Editing a minibinder against a RICIN domain-containing protein

A lone tryptophan among a crowd of tyrosines marks the binding site on this target, a RICIN domain-containing protein from Saccharopolyspora. Such rings offer broad faces for packing and polar edges for hydrogen bonds. Every structure and binding change described here comes from a computational model, and none is measured.

The target sequence is: MTALFGMSFAAAGAVSPSDLRIVNSSTEGSLLPYGYGNNSNDGIYMYAWNPSATAAGDEWALDGSGGYYLIRNNKTGKCLKPGGQYYGKTSLTQGECRNVPEFQWSLSSRSFGSDEYKIVSRSTEQVVAPYYGNALNEVVVLEPNTDQDKNWWIIRNS

The starting binder, 63 residues long, is: MSERIDVRKAGIDLEADDPPRQISQLLTAAHAAPDEETREAYWEAAERIREDPDATIEELRRQ

Backbone model:
Amino acid sequence: MTALFGMSFAAAGAVSPSDLRIVNSSTEGSLLPYGYGNNSNDGIYMYAWNPSATAAGDEWALDGSGGYYLIRNNKTGKCLKPGGQYYGKTSLTQGECRNVPEFQWSLSSRSFGSDEYKIVSRSTEQVVAPYYGNALNEVVVLEPNTDQDKNWWIIRNS
Amino acid sequence: MSERIDVRKAGIDLEADDPPRQISQLLTAAHAAPDEETREAYWEAAERIREDPDATIEELRRQ
Repeated sequence: MTALFGMSFAAAGAVSPSDLRIVNSSTEGSLLPYGYGNNSNDGIYMYAWNPSATAAGDEWALDGSGGYYLIRNNKTGKCLKPGGQYYGKTSLTQGECRNVPEFQWSLSSRSFGSDEYKIVSRSTEQVVAPYYGNALNEVVVLEPNTDQDKNWWIIRNS
Repeated sequence: MSERIDVRKAGIDLEADDPPRQISQLLTAAHAAPDEETREAYWEAAERIREDPDATIEELRRQ
């Protein structure tokens, strides 16, 4: 009921909605498109990747409207969307940004005042997570919306 | 001479029958690679497994 419009990322403080890193809370991998942001093709996969690598391409912008966000890569200009099947799970991929449910995400904080979020697909109701959640570098997929440790991401300015 | 990755020295478990695990292992090897060319070779191998796992794993086993 009232929790549907809870704490918005943009309303929670002074965090800029651009130049963000999205870092897995349990594995510390940073969300990164295949090709380090140099590949703007639709349909490429997303990875959790070691944030200390010198490669660029792991900076994101949140374009908010109506309680949802488009999550746009600063370098490719493309937005996150669900993809095809990847070994029994829906892949996370990119496409040309459109303000429709397929490209829309909500942020569900782990607890009041937490900087950890589930990134929830409006179209599938699943959440962004690394495939296993036990290694730094993994393919990123969509998982059932549960509170398992790998489902949480720290979203902060780079 | 053609740039090559050494999947067995890198600890890639080709017998696991688990492409997501092999991809994670290849990405970890790419992170630890000594230069950009070797890093890109590991990334490319991971992408090839994602696209065609059975053929790519068999190819890597034969090296």

The binder's first helix lays P19, P20 and I23 against a cluster of target tyrosines, Y86, Y87, Y131 and Y132. Further along, its L27 and H31 meet the target's tryptophan, W49. The second helix brings R39, W43, E47 and R50 to the site, and P53 in the third touches target Y87. Each step edits the incumbent, the best design so far, and is judged against it.

Step 1 combines I23→V, H31→Q and E51→K, and predicted binding is improved. Binder I23 rested on target Y86, whereas the smaller valine only grazes target Y47, Y86 and V139. Glutamine at 31 keeps the histidine's packing against target W49 and N50 but shifts its hydrogen bond from N50 to N137. Position 51 makes no lasting contact in either form. Binder R21 and T28 also gain hydrogen bonds, to target N134 and N137 respectively. The richer bonding to asparagines may explain the gain, though no one edit can be credited. All three carry forward in the new incumbent.

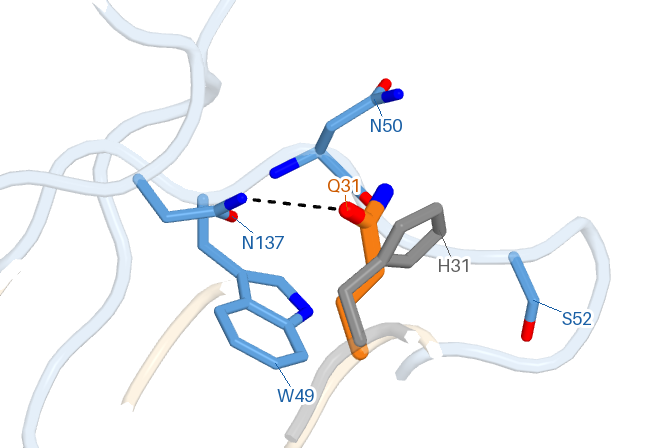
H31→Q beside target W49, N50, S52 and N137, with the old side chain gray, the new one orange and target residues blue. Dashes in these pictures mark polar contacts in a single prediction; the text counts only contacts that most of the models share.

Step 2 tries L27→F, and the variant is predicted to bind far more weakly. Binder L27 sits mid-site on the first helix, among target Y47, W49, N137 and E138. With phenylalanine there, the model cannot place the binder reliably, so there are no new contacts to read. An aromatic site might seem to invite another ring, but this space probably fits the branched leucine better.

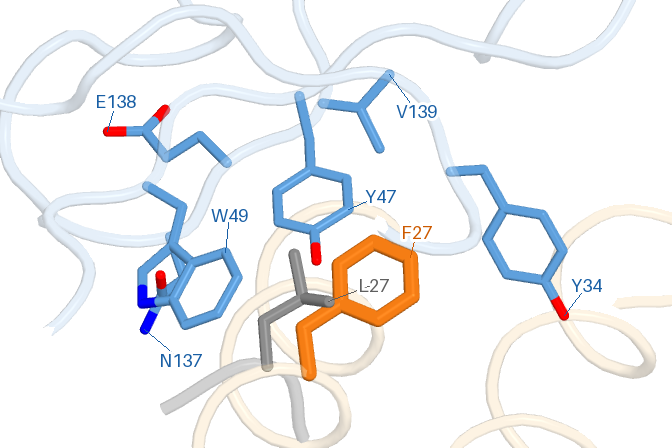
L27→F with target Y34, Y47, W49, N137, E138 and V139.

In step 3, P20→Y, L27→I and E47→W give a much poorer predicted binder. In the incumbent, P20 nestles among target Y86, Y87, Y131 and Y132, while E47 on the second helix lies against target Y34 and hydrogen-bonds to target Y47. The variant has no dependable bound arrangement. Two large rings may crowd the tyrosines, and isoleucine moves the branch of the central leucine closer to the backbone, but these effects cannot be separated.

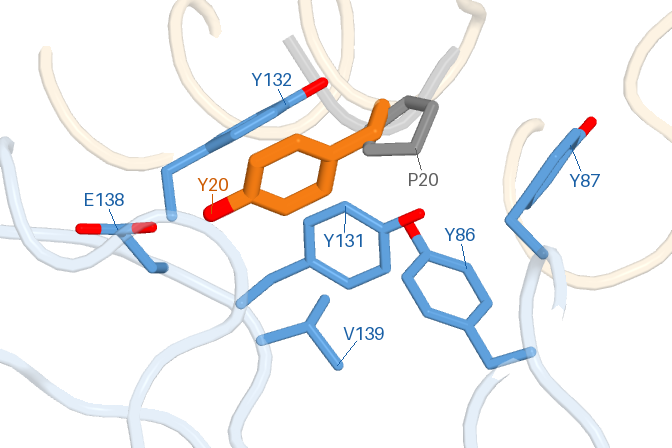
P20→Y, laid onto the incumbent's pose, with target Y86, Y87, Y131, Y132, E138 and V139.

Step 4 makes P20→E, Q31→D and W43→L, and scores far below the incumbent. Binder W43 had spanned target L32, Y34, Y36, Y47 and W49, with a hydrogen bond to Y36. The edits shrink that side chain and put negative charges where P20 and Q31 lay against target rings. How the variant would sit is uncertain. Lost packing and the cost of taking carboxylates out of water are both plausible causes.

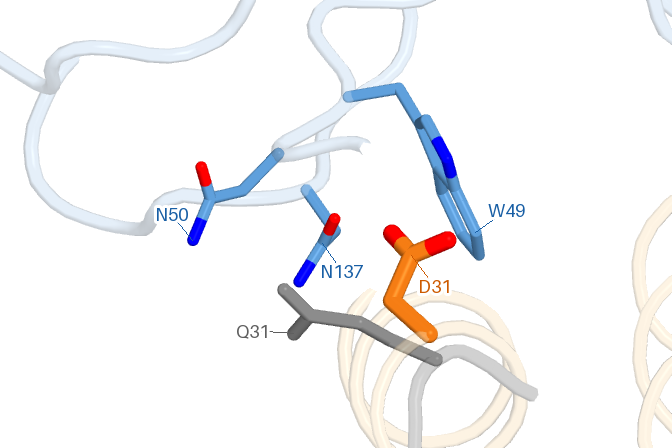
Q31→D, laid onto the incumbent's pose, with target W49, N50 and N137.

With R21→F, V23→W and R50→I in step 5, predicted binding is sharply reduced. Both binder arginines had combined packing with a hydrogen bond: R21 touched target Y132 and bonded to N134, while R50 lay along target Y45 and Y86 and bonded to Y45. Their replacements cannot make those side-chain bonds, and tryptophan at 23 needs far more room than valine. No clear complex emerges to show which change matters most.

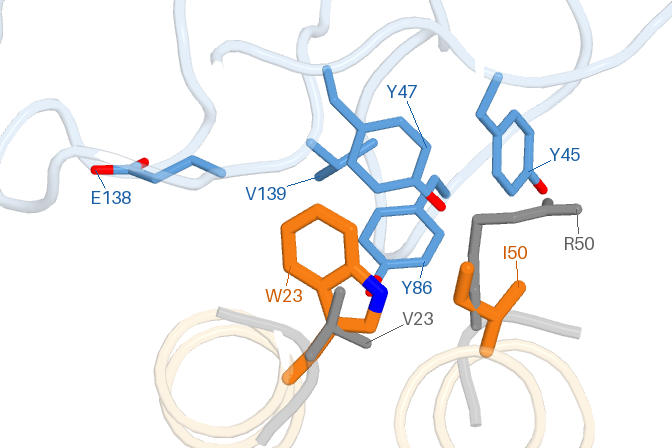
V23→W and R50→I with target Y45, Y47, Y86, E138 and V139.

Step 6 makes R50→K alone, and the result is expected to be a much weaker binder. Lysine keeps the positive charge near the end of the second helix, yet the model no longer settles on a binding mode. Charge alone therefore seems insufficient here. Lysine lacks the flat guanidinium group of arginine and may fit less comfortably between target Y45 and Y86.

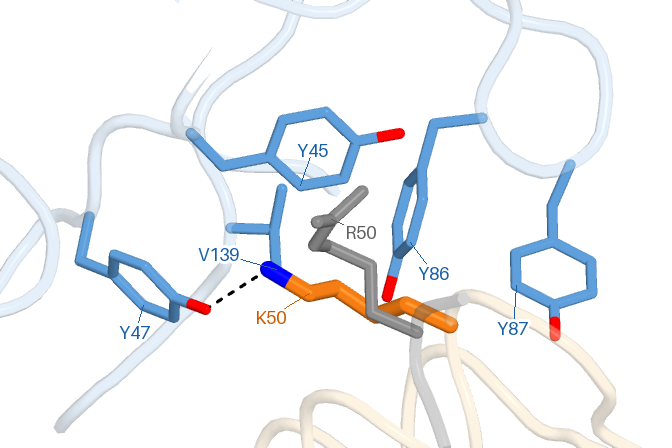
R50→K with target Y45, Y47, Y86, Y87 and V139.

Step 7 takes W43→L by itself, and predicted binding is reduced. Of the broad patch that the tryptophan covered, leucine reaches only target Y36, giving up L32, Y34, Y47 and W49 along with the hydrogen bond to Y36. A new bond from the backbone of binder I49 to target Y87 does not make up the difference. This position appears to need the breadth of an indole ring as well as its hydrophobicity.

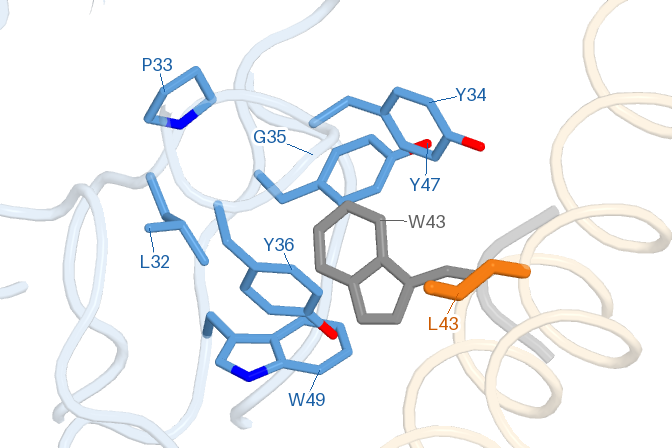
W43→L with target L32, P33, Y34, G35, Y36, Y47 and W49.

Step 8 brings P19→L, R21→W and Q31→S, and the design is predicted to bind much more weakly. All three lie on the first helix, where P19 touched target Y87, R21 bonded to target N134, and Q31 reached target W49, N50 and N137. The variant cannot be positioned with confidence. Serine may be too short to replace glutamine, and losing proline may loosen the start of the helix, but neither idea is tested alone.

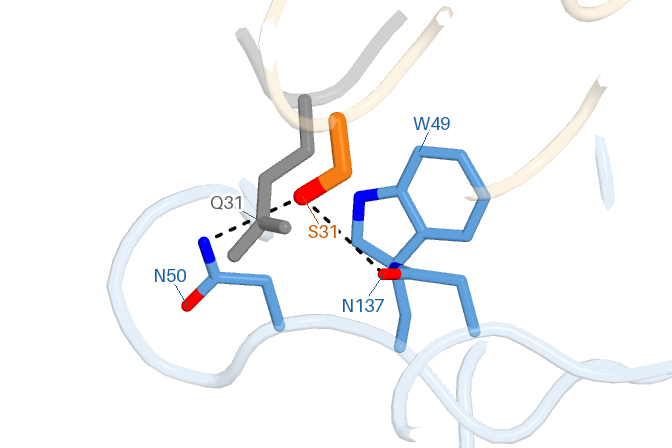
Q31→S with target W49, N50 and N137.

In step 9, P53→L scores far below the incumbent. Binder P53, at the start of the third helix, touches only target Y87, yet its replacement leaves no trustworthy model of the complex. One contact hardly explains so large a loss. Proline's restricted backbone may help set the turn between helices, or leucine may be too long beside Y87.

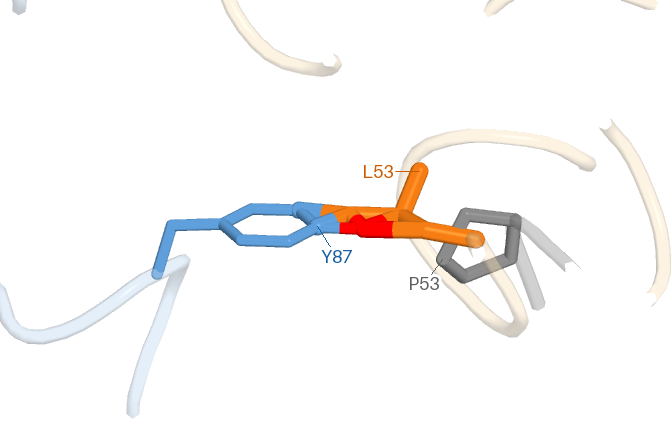
P53→L with target Y87.

Step 10 tries L27→E, and predicted binding is greatly reduced. The leucine's contacts with target Y47, W49, N137 and E138 give way to an unresolved interface. Glutamate would bury a charge against two rings and close to the target's own acidic E138. Together with the phenylalanine result, this suggests that position 27 needs both nonpolar character and moderate size.

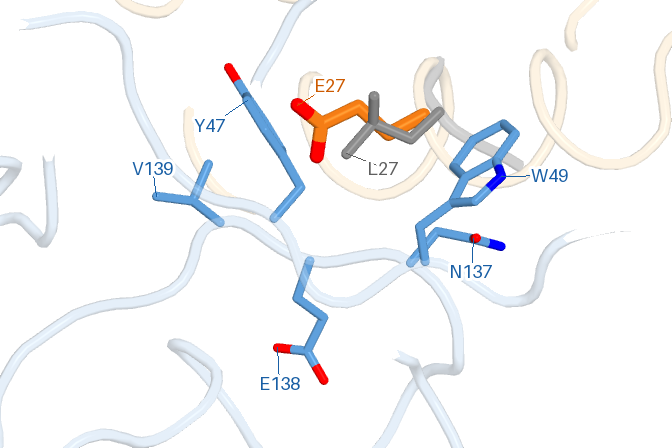
L27→E, laid onto the incumbent's pose, with target Y47, W49, N137, E138 and V139.

Step 11, E47→Y, yields a poorer predicted binder. The new binder tyrosine still lies against target Y34, but the glutamate's hydrogen bond to target Y47 is gone. Binder R21 and T28 lose their bonds to target N134 and N137, and R50 leaves target Y86, although the I49 backbone gains a bond to target Y87. A carboxylate is a good partner for a tyrosine hydroxyl, and swapping it for a ring seems to shift the wider interface.

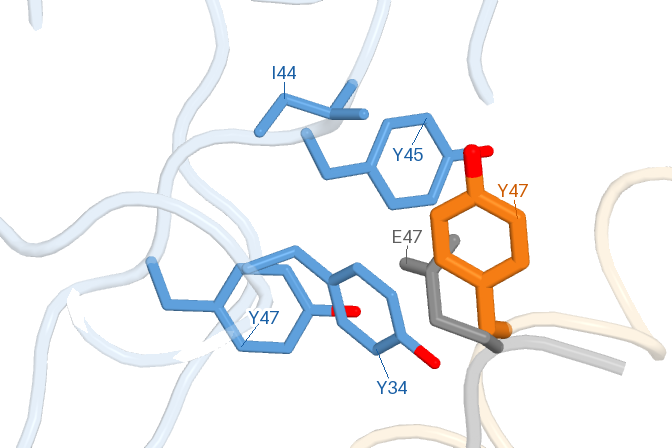
Binder E47→Y with target Y34, I44, Y45 and Y47.

After E44→D in step 12, predicted binding is essentially unchanged. Either acid on the second helix merely brushes target Y34, so shortening it probably matters little. Binder R21 loses its contacts with target Y132 and N134 at no evident cost, suggesting that they contribute little. The incumbent keeps E44.

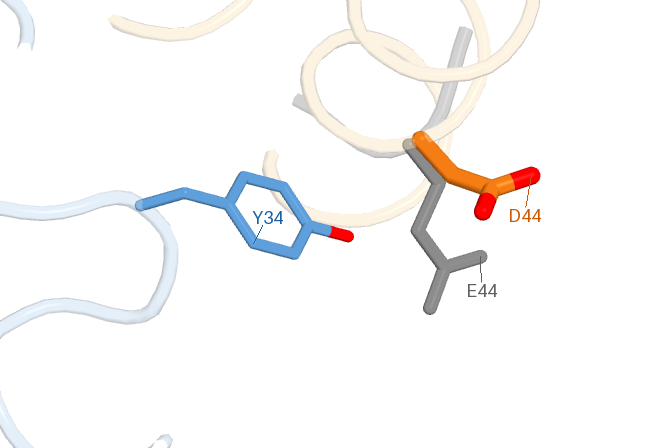
E44→D with target Y34.

Step 13 joins S24→A, L27→F and R50→F, and the variant is expected to be a far weaker binder. Alanine removes the hydroxyl through which binder S24 bonded to the backbone of target N137, and phenylalanine at 50 cannot make the arginine's bond to target Y45. No convincing bound structure results. L27→F was already very damaging alone, so this step says little about the other two edits.

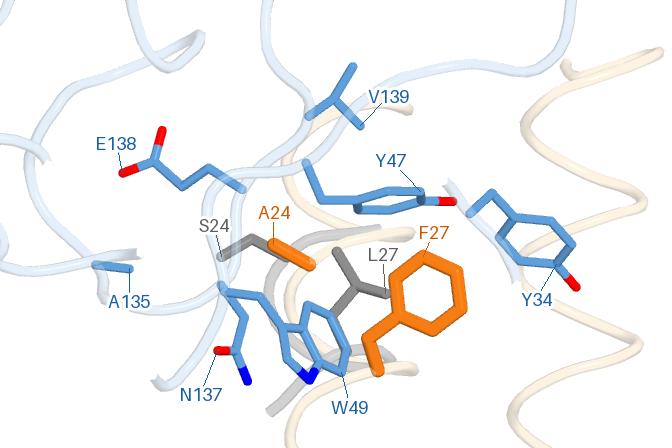
L27→F and S24→A with target Y34, Y47, W49, A135, N137, E138 and V139.

Step 14 makes R50→G, and the design is predicted to bind much more tightly. The arginine's packing against target Y45 and Y86 disappears, and position 50 now bonds to Y45 through its backbone. Elsewhere, binder D18 gains packing against target Y132, Q31 against A53 and W43 against G35, while binder P20 leaves Y86 and R21 releases Y132 and N134.

Removing the side chain may let the second helix settle closer to the target. That would fit the lysine result, since lysine keeps the bulk without arginine's flat end, and it is consistent with the losses in variants carrying isoleucine or phenylalanine here. A side chain with several contacts can still be worth removing. G50 joins the incumbent.

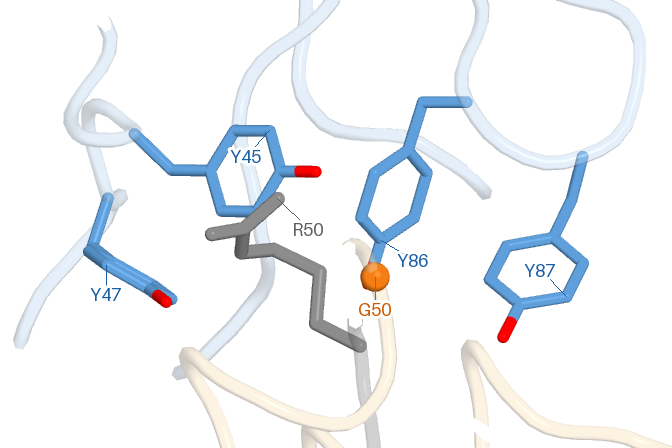
R50→G with target Y45, Y47, Y86 and Y87.

In step 15, S24→L, T28→Y and W43→Y score far below the new incumbent. Binder S24 and T28 both hydrogen-bonded to target N137, and W43 covered target L32, Y34, G35, Y36, Y47 and W49. The model finds no reliable placement for the variant. Bulky replacements for the two small hydroxyl residues could crowd the N137 loop, and tyrosine offers less surface than tryptophan, but their shares of the loss are unknown.

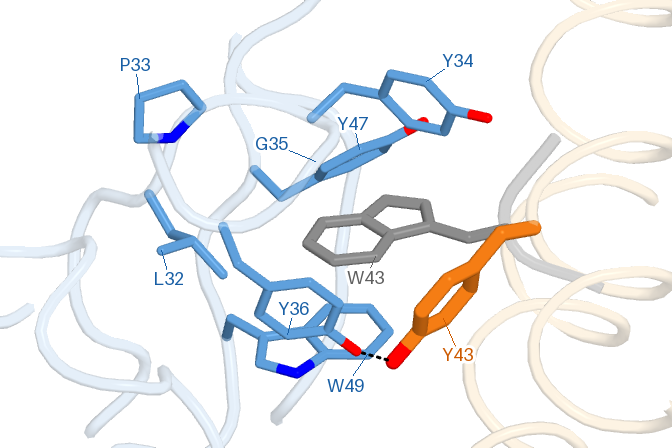
W43→Y with target L32, P33, Y34, G35, Y36, Y47 and W49.

Step 16 isolates Q31→D, which scores about level with the incumbent. Glutamine lay against target W49 and A53 and bonded to N137, whereas aspartate bonds to N50 and touches N50 and N137. Binder R39 gains a bond to target Y36, while D18 loses its hold on target Y132 and S24 its bond to N137. The exchanges seem to balance, suggesting that position 31 accepts more than one polar arrangement. Q31 stays.

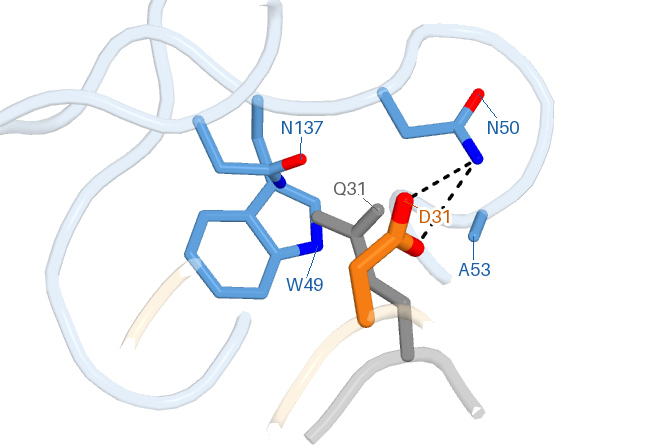
Q31→D with target W49, N50, A53 and N137.

Step 17 makes A30→G, and predicted binding is strongly reduced. Binder A30 only skims target W49, and glycine makes no stable contact. Binder W43 and I49 lose packing against target G35 and Y87 respectively, while Q31 and R39 gain bonds to target N50 and Y36. These mixed changes do not explain the size of the drop. Glycine within a helix is generally destabilizing, so the first helix may suffer, and the edit is not kept.

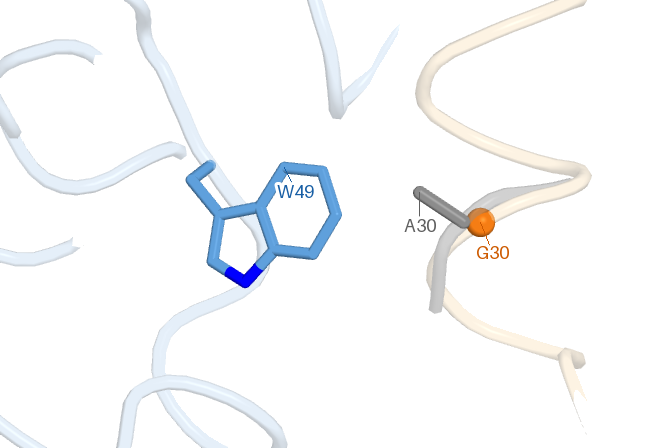
A30→G with target W49.

The best design overall is the incumbent from step 14, carrying I23→V, H31→Q, R50→G and E51→K. It is predicted to bind far more tightly than the start, with a confidently modelled interface in which binder K51 now rests on target Y45.

Its sequence is: MSERIDVRKAGIDLEADDPPRQVSQLLTAAQAAPDEETREAYWEAAERIGKDPDATIEELRRQ

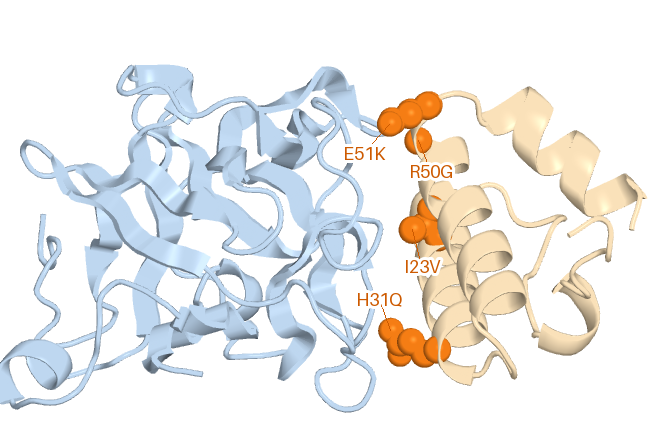
The final complex, with the target pale blue, the binder pale orange and the side chains that differ from the start as orange spheres.

For this target, the predictions favor two nonpolar anchors on the binder: a leucine at 27 against target Y47 and W49, and a broad tryptophan at 43 reaching from those rings to Y34 and Y36. They favor glutamate at 47 to bond with target Y47, and glycine at 50 so that the backbone can meet target Y45. Proline at 53 and alanine at 30 are worth keeping despite their modest contacts. Prolines at 19 and 20 against the tyrosine cluster, and small hydroxyl residues at 24 and 28 beside target N137, also belong to the preferred interface, though they were only changed alongside other edits.

Position 31 accepts glutamine or aspartate, and position 44 either acid. The predictions disfavor a ring or an acid at 27, a smaller side chain at 43, tyrosine at 47, lysine at 50 and glycine at 30. Although the site is rich in aromatic residues, every variant that adds an aromatic ring to the binder is predicted to bind more weakly, so close fit appears to count for more than added bulk.